Engineer: The target is arsenate reductase from Actinomycetes, whose sequence is: MEIWHNPRCSKSRAAKQRLDDEGVEYTERRYLDDAPTAEELDHVLTLLGKEPWEIARTKEPAYPKLLEQDRAKWIAHMVANPSLIERPIIIDGDSAHIER

The starting binder is an antibody Fv, with heavy chain H: and light chain L: each numbered sequentially: VH: QVQLQESGPGLVQPSQSLSITCTVSGFDFALSAFHWVRQSPGKGLEWLGVIDVSGTTYYNAAFISRLSISKDNSKSQVFFKMNSLQTNDTAIYFCVRFELFDGYRSYWGQGTLVTVSA VL: DVLMTQTPLSLPVSLGDQASISCRSSQTLLGGNVNSYIEWYLQKPGQSPKLLIYKVSNRASGVPDRFSGSGSGTDFTLKISRVEAADLGVYYCFQRAQLPYTFGGGTKLEIK

Folding the sequences together gives this model.
């Protein structure tokens, strides 16, 4: 199990606390410092059942103004600008969800 | 147990196409990405491309004009096709699974030798 | 593309020696401070490469603790504290942080 965590986000802190309270073993991924690779983000998006623009944080300065809806181009942009990625994401084997 | 096994033609003539099938067992094939790597005496190990879980492909730019990777989830098979072979394409071709998260294992097929010769 | 340069190309050792293999990338990789996707593989004759180290410094399952990886930025190192006969073969570094993924040219570890 892996959590894509931002300690400055209250929802991300709450999700981490829930995992700690449940005694679950997990890897904490500080994805702002340890950005996912394109392959990792593509995999997580597939588990979420989402396209990359569906989980992009629209208020971020790096949010693209004129990028066409192309999965590969959006993934490339989001791995270069990980603040765009909605958080937290919980990855558990063959499933994933955004916990808000 | 995890297995990847390549099946290819062995010998190919210059300018012809190469087709290799990778048959996979011991994994949830539909939830895996599969890579192709070749090894030649002149260039060592070269990463050629990947087909992701979603079916999205990424190719090494040096090969993009002649390389196609596809898969069939129902058969647990990955397909590699490369056109316009030349003698410097002689190599051992591998299908590979690199784990992305916990476990960080790599699973390599045994490789198939492809010789490009008149 | 990111060029991975390994040195030395050949490393003759006696059993029990320490061995050190260097890998340098031509540019900083994505996540290239503490979280680079640098891997080290050992290929023995007639075998496929086998993973030793992932994410710069983490040993793969079943890899002895005499193997260690380190590095940051563009400079990465694999060390073997006490070389055994089972350690002989060709070592490759590999970056999986940035497409296209690229291997180093290899380092042959062999007996003097």
């Amino acid at each position: 199990m892996e959590i894509w965590h931002n300690p400055r986000c209250s929802k991300s802190r709450a999700a981490k606390q829930r995992l700690d309270d449940e005694g679950v073993e997990y890897t904490e991924r500080r994805y702002l410092d340890d950005a996912p690779t394109a392959e990792e983000l593509d995999h997580v998006l597939t588990l979420l059942g989402k396209e990359p623009w569906e989980i992009a944080r629209t208020k971020e300065p790096a949010y693209p103004k004129l990028l066409e809806q192309d999965r590969a181009k959006w993934i490339a942009h989001m791995v270069a600008n990980p603040s765009l990625i909605e958080r937290p994401i919980i990855i558990d084997g063959d499933s994933a969800h955004i916990e808000r | 147990q995890v297995q990847l096994q390549e099946s290819g033609p062995g010998l190919v003539q210059p300018s012809q196409s190469l087709s290799i099938t990778c048959t996979v067992s011991g994994f949830d094939f539909a939830l895996s990405a599969f890579h192709w790597v070749r090894q030649s005496p002149g260039k060592g190990l070269e990463w050629l491309g990947v087909i992701d879980v979603s079916g999205t492909t990424y190719y090494n730019a040096a090969f993009i004009s002649r390389l196609s990777i596809s898969k069939d989830n129902s058969k647990s098979q990955v397909f590699f096709k490369m056109n316009s072979l030349q003698t410097n394409d002689t190599a051992i071709y591998f299908c590979v699974r690199f784990e992305l998260f916990d476990g960080y294992r790599s699973y390599w097929g045994q490789g198939t030798l492809v010789t490009v010769s008149a | 593309d990111v060029l991975m340069t390994q040195t030395p190309l050949s490393l003759p050792v006696s059993l029990g020696d320490q061995a050190s293999i260097s890998c340098r990338s031509s540019q900083t990789l994505l996540g290239g401070n503490v979280n680079s996707y640098i891997e080290w593989y050992l290929q023995k004759p007639g075998q496929s490469p086998k993973l030793l180290i992932y994410k710069v410094s983490n040993r793969a399952s079943g890899v002895p603790d005499r193997f260690s990886g380190s590095g940051s930025g563009t400079d990465f190192t694999l060390k073997i504290s006490r070389v055994e006969a089972a350690d002989l073969g060709v070592y490759y570094c590999f970056q999986r942080a940035q497409l296209p993924y690229t291997f180093g040219g290899g380092t042959k570890l062999e007996i003097k």

Every structure here is modelled and every binding outcome is computed from those models, not measured.

The first candidate carries one edit in CDR-L1, L:G31→R. What does the glycine do beforehand?

Analyst: It makes no lasting contact with the target. With arginine there, the candidate is predicted to bind worse, so the reference stays as it is. The model doesn't settle where the new side chain sits, so the contacts can't explain the drop.

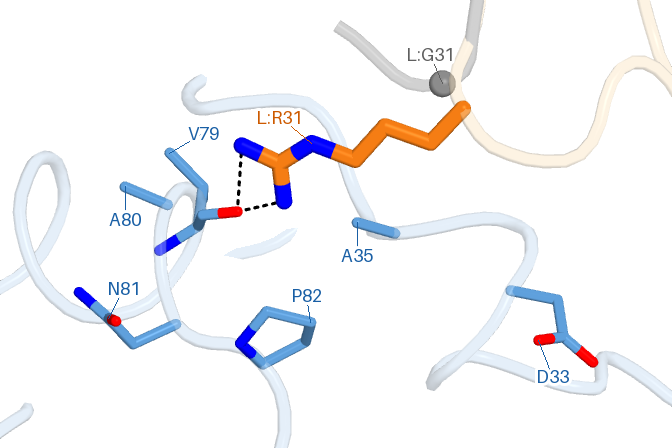
Close-up of L:G31→R, with the old side chain gray, the new one orange, and target residues D33, A35, V79, A80, N81 and P82 blue. Only one of the repeated predictions is pictured each time, with dashes for its possible hydrogen bonds; the text follows the consensus of the predictions, so the two can differ.

Engineer: Next is H:D52→I in CDR-H2. The aspartate lies against the target's D42, with E39 also near.

Analyst: So an acid faces two acids. Predicted affinity rises by a large margin, and I52 joins the reference. The isoleucine rests against both E39 and D42, while H:D102 loses its hydrogen bond to the backbone of the target's M1. Removing the repulsion between like charges probably accounts for the gain.

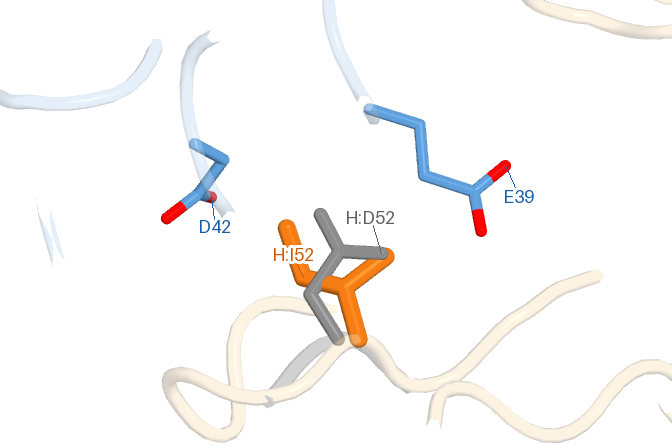
Close-up of H:D52→I, showing target residues E39 and D42.

Engineer: Now two edits together: H:D28→G in CDR-H1 and L:Y101→F in CDR-L3.

Analyst: H:D28 sits near the target's D94, acid beside acid, and L:Y101 hydrogen-bonds to E39. The pair comes out far behind in the prediction, and the reference is kept. G28 has no steady contact, and F101 only grazes E39. Phenylalanine has no hydroxyl, so the lost hydrogen bond may matter, but the two edits can't be separated here.

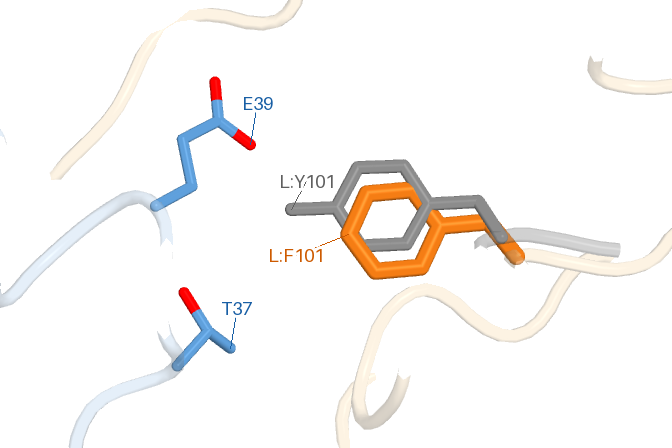
Close-up of L:Y101→F, showing target residues T37 and E39.

Engineer: The next candidate joins H:T56→D in CDR-H2 with H:L100→G in CDR-H3. What do the old residues touch?

Analyst: T56 has only light contact with the target's D42 and R71, whereas L100 packs against E39, E40 and H43. Predicted affinity falls sharply, and neither edit is kept. Neither new side chain is placed with confidence. Glycine can't replace leucine's greasy bulk, which is a likely part of the loss, though the aspartate may contribute too.

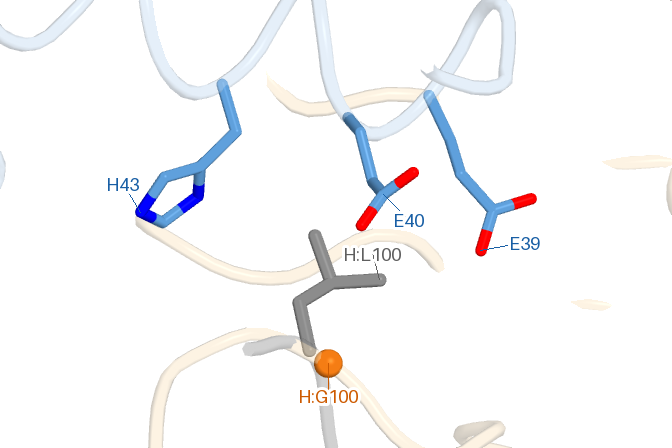
Close-up of H:L100→G, showing target residues E39, E40 and H43.

Engineer: Two CDR-L3 edits follow, L:R96→L and L:L99→H. R96 lightly touches the target's T37, and L99 lightly touches A38.

Analyst: Predicted binding is greatly reduced, and the reference stands. That is a large change for two residues with such slight contacts. The model gives no dependable position for either replacement, so the cause stays open.

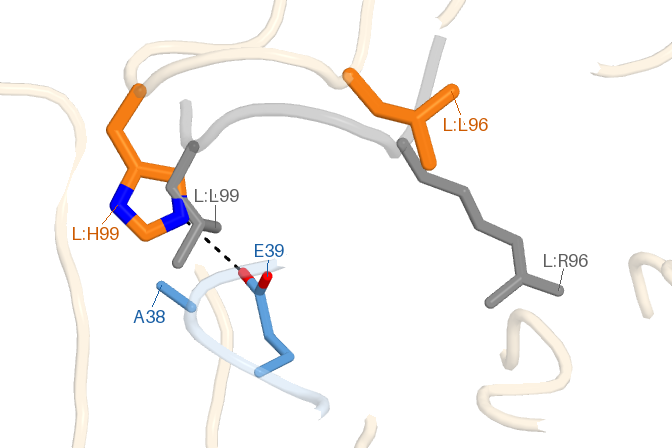
Close-up of L:R96→L and L:L99→H, showing target residues A38 and E39.

Engineer: What about H:F101→Y in CDR-H3 together with L:L30→G in CDR-L1?

Analyst: F101 packs against the target's E40, H43 and V44, while L30 just reaches V79. The candidate is predicted to bind much worse and is set aside. Neither new residue has a reliable modelled position. Tyrosine's added hydroxyl may suit F101's packing site poorly, but the glycine shares the blame until something separates them.

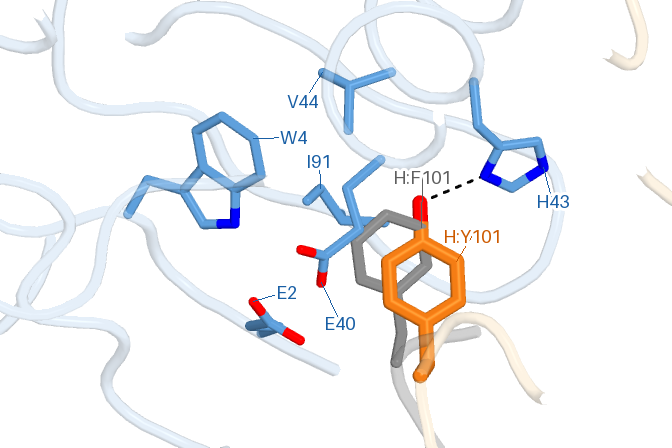
Close-up of H:F101→Y, showing target residues E2, W4, E40, H43, V44 and I91.

Engineer: Next, H:L31→I in CDR-H1 with H:I52→L in CDR-H2. These swap one greasy side chain for another of the same size.

Analyst: L31 packs against the target's D94, and I52 against E39 and D42. Even so, the candidate comes out far ahead in the prediction, and both edits enter the reference. L52 keeps both of its neighbors, and I31 now brushes H43 instead of D94. Nearby, H:H35 packs on E39, and the backbones of H:V53 and H:S54 hydrogen-bond to D42. Those added contacts plausibly help, but which edit brings them is unresolved.

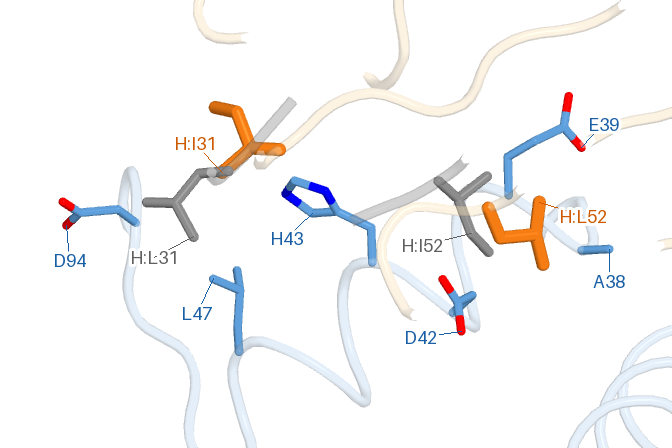
Close-up of H:L31→I and H:I52→L, showing target residues A38, E39, D42, H43, L47 and D94.

Engineer: Two neighboring CDR-L1 edits now: L:S36→A and L:Y37→R.

Analyst: S36 has no steady contact. Y37 hydrogen-bonds to the target's R29 and E40 and packs on T37. The pair is predicted to bind better, and the reference takes both. A36 still touches nothing steadily, while R37 forms salt bridges with D34 and E40 and stays against T37. Its attraction to those acids likely outweighs the nearby like charge of R29.

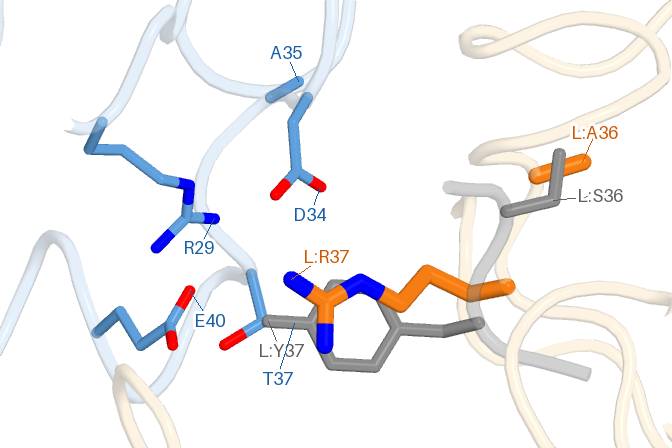
Close-up of L:S36→A and L:Y37→R, showing target residues R29, D34, A35, T37 and E40.

Engineer: L:L30→S is tried alone. In the current reference, that CDR-L1 leucine packs on the target's A80 and P82.

Analyst: Predicted binding is essentially unchanged, so the leucine stays. Serine makes only faint contact with A35 and V79. The leucine's packing seems to contribute little overall.

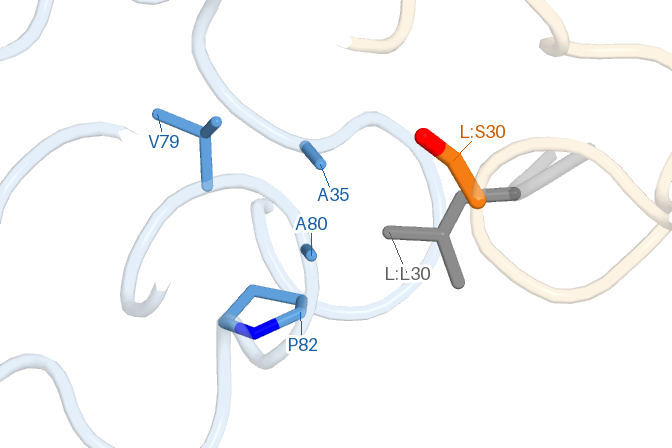
Close-up of L:L30→S, showing target residues A35, V79, A80 and P82.

Engineer: Then H:L52→I returns isoleucine to CDR-H2, alongside L:L30→F.

Analyst: L52 packs on the target's E39 and D42, and L30 on A80 and P82. Predicted affinity falls a long way, and the reference holds. I52 keeps D42 but loses E39, and F30 finds no steady contact. H:H35 also loses its packing on E39, and H:S54 its hydrogen bond to R71. Leucine may fill the site at 52 better, though the phenylalanine could also be responsible.

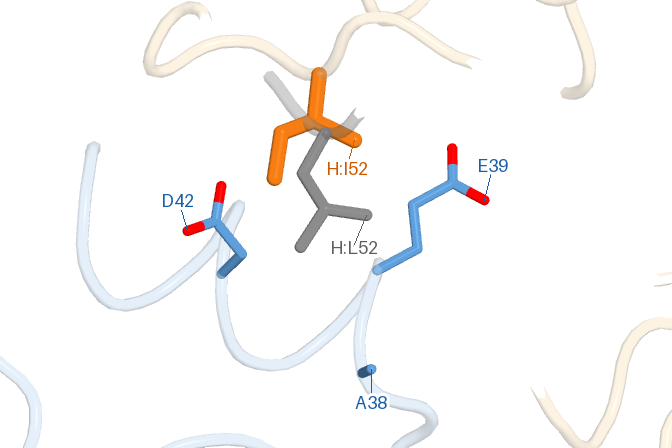
Close-up of H:L52→I, showing target residues A38, E39 and D42.

Engineer: H:T56→F comes alone, at a CDR-H2 threonine that packs on the target's A72.

Analyst: This one is predicted to bind worse and isn't adopted. F56 packs on R71 instead, and H:S54 loses its hydrogen bond to that same arginine. The larger aromatic ring probably disturbs an arrangement that suits a small residue.

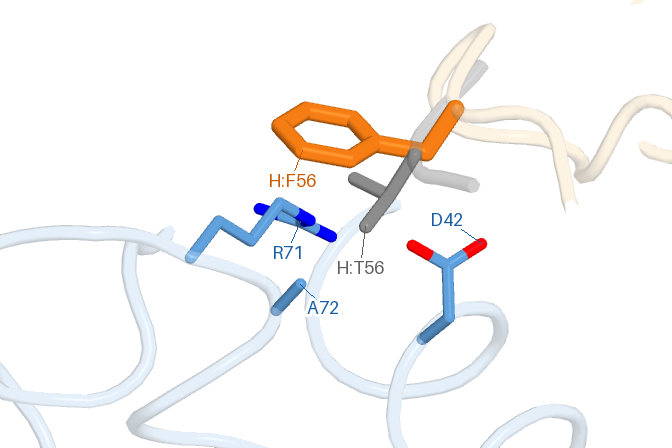
Close-up of H:T56→F, showing target residues D42, R71 and A72.

Engineer: Back to CDR-L1 for L:L30→Y, again replacing the leucine on A80 and P82.

Analyst: The prediction shows no real difference, and the reference keeps its leucine. Y30 packs on the target's V79 and A80. As with serine, the site appears tolerant.

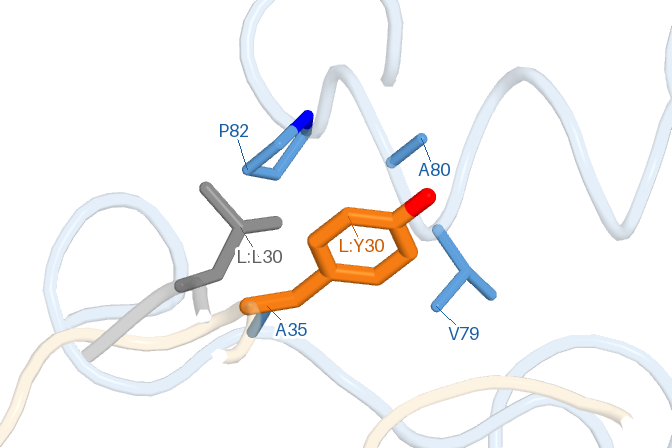
Close-up of L:L30→Y, showing target residues A35, V79, A80 and P82.

Engineer: Now H:L100→Y in CDR-H3 with L:Y101→M in CDR-L3.

Analyst: L100 packs on the target's E39, E40 and H43; L:Y101 packs on E39 and hydrogen-bonds to it. The candidate comes out behind in the prediction, and neither edit is carried forward. Y100 keeps all three neighbors and adds a hydrogen bond to H43, but M101 scarcely meets E39. Methionine can't replace the tyrosine's hydrogen bond, a plausible cost, though the edits remain entangled.

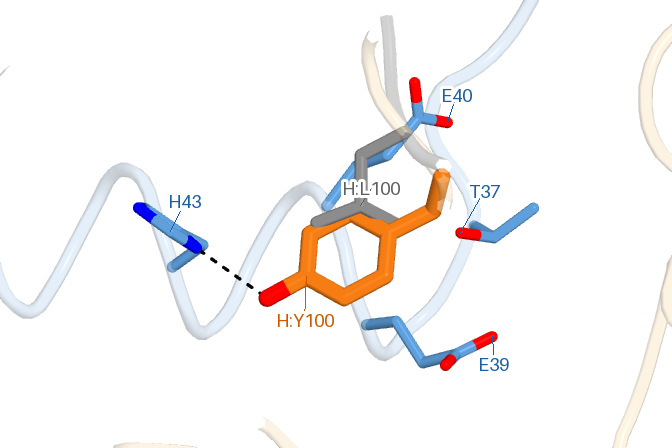
Close-up of H:L100→Y, showing target residues T37, E39, E40 and H43.

Engineer: H:S54→L in CDR-H2 is paired with L:K55→R in CDR-L2.

Analyst: S54 hydrogen-bonds to the target's D42 and R71, and K55 forms a salt bridge with D34. Predicted binding is reduced, so the reference is retained. L54 packs on T46 without those hydrogen bonds. R55 keeps the salt bridge but also lies near R29, a like charge. Losing the serine's polar contacts likely hurts, but the arginine isn't cleared.

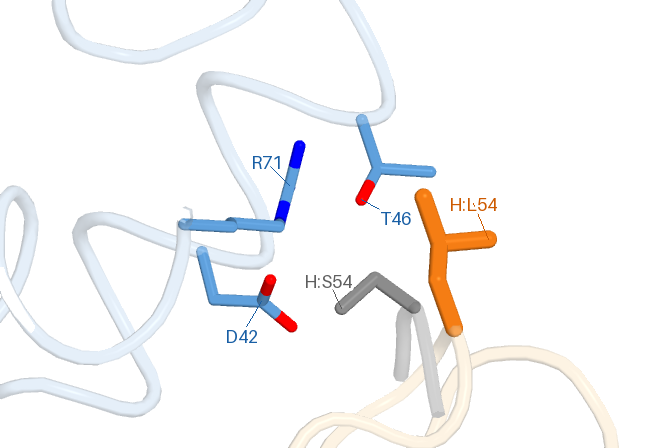
Close-up of H:S54→L, showing target residues D42, T46 and R71.

Engineer: H:F101→Y appears again, this time with L:Y101→M.

Analyst: F101 now packs on the target's E2, E40, H43 and V44, with a backbone hydrogen bond to E40. L:Y101 still packs on and hydrogen-bonds to E39. The pair is predicted to bind far worse and is dropped. Y101 in the heavy chain retains only H43, and M101 in the light chain has no steady contact. The added polar hydroxyl may again be a poor match, but both edits lose contacts.

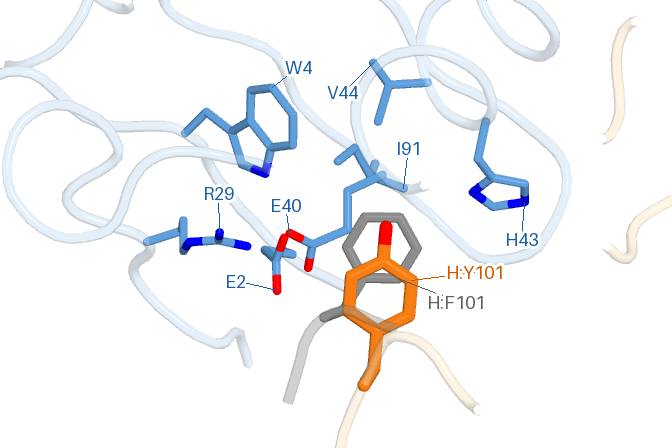
Close-up of H:F101→Y, showing target residues E2, W4, R29, E40, H43, V44 and I91.

Engineer: Next come H:L52→H and L:L30→Y. The old residues pack on E39 and D42, and on A80 and P82.

Analyst: Predicted affinity drops steeply, and the reference is unchanged. H52 touches the target's A38, E39 and D42, while Y30 rests on V79 and A80. Since L:L30→Y alone makes almost no difference, the histidine is the likelier cause. It is more polar than leucine, and H:H35 and L:Y101 both lose contacts with E39.

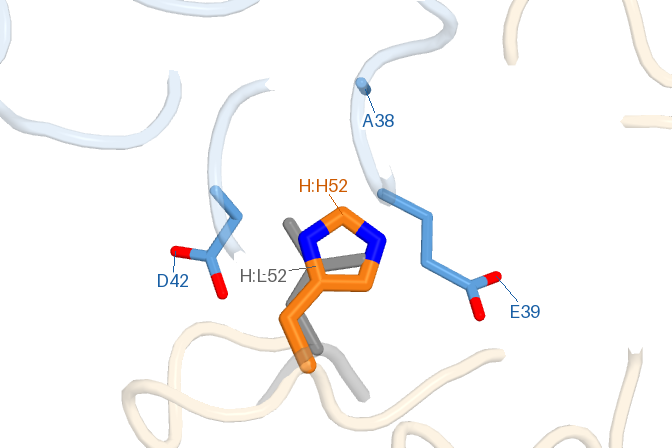
Close-up of H:L52→H, showing target residues A38, E39 and D42.

Engineer: And H:L52→P by itself, at the same leucine over E39 and D42?

Analyst: It falls far behind in the prediction, and leucine remains. Proline still packs on both target residues, so direct contact doesn't explain the loss. Around it, H:I31 loses its backbone hydrogen bond to H43, H:V53 loses its own to D42, and H:H35 no longer packs on E39. That disruption is a possible reason.

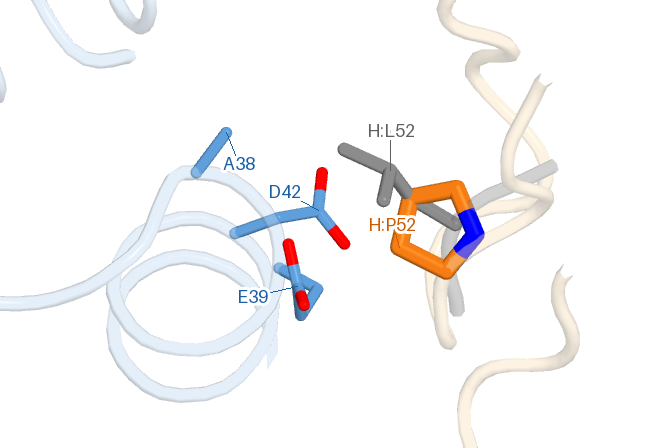
Close-up of H:L52→P, showing target residues A38, E39 and D42.

Engineer: Which design is the overall best, then?

Analyst: It is the reference carrying H:L31→I, H:D52→L, L:S36→A and L:Y37→R, predicted to bind far better than the start: VH: QVQLQESGPGLVQPSQSLSITCTVSGFDFAISAFHWVRQSPGKGLEWLGVILVSGTTYYNAAFISRLSISKDNSKSQVFFKMNSLQTNDTAIYFCVRFELFDGYRSYWGQGTLVTVSA VL: DVLMTQTPLSLPVSLGDQASISCRSSQTLLGGNVNARIEWYLQKPGQSPKLLIYKVSNRASGVPDRFSGSGSGTDFTLKISRVEAADLGVYYCFQRAQLPYTFGGGTKLEIK

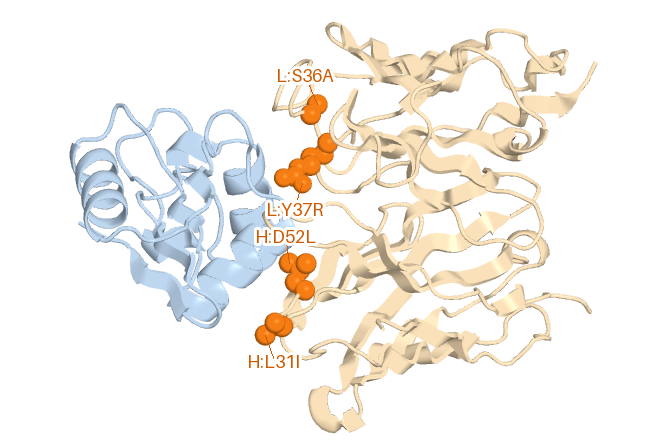
The whole final complex, with the target pale blue, the binder pale orange, and the side chains that differ from the start as orange spheres.

Engineer: What does this target want from a binder?

Analyst: The predictions favor a greasy, uncharged residue at H:52, over E39 and D42. Leucine looks best; aspartate, histidine and proline are best avoided. Beside it, keep small, polar S54 and T56, which serve D42, R71 and A72; phenylalanine at 56 is predicted to hurt, while the case against leucine at 54 comes from a paired edit.

In CDR-H3, L100 and F101 give greasy packing around E40 and H43. Changes there always come out behind, but always alongside another edit, so each residue's share is uncertain. The same caution applies to L:Y101, whose hydrogen bond to E39 looks worth keeping.

On the light chain, positive charge suits the acids: R37 meets D34 and E40, and K55 meets D34. R37 arrives with A36, so its credit is probable, not isolated. Avoid arginine at L:31. L:30 is freer, since leucine, serine and tyrosine are predicted to perform about equally.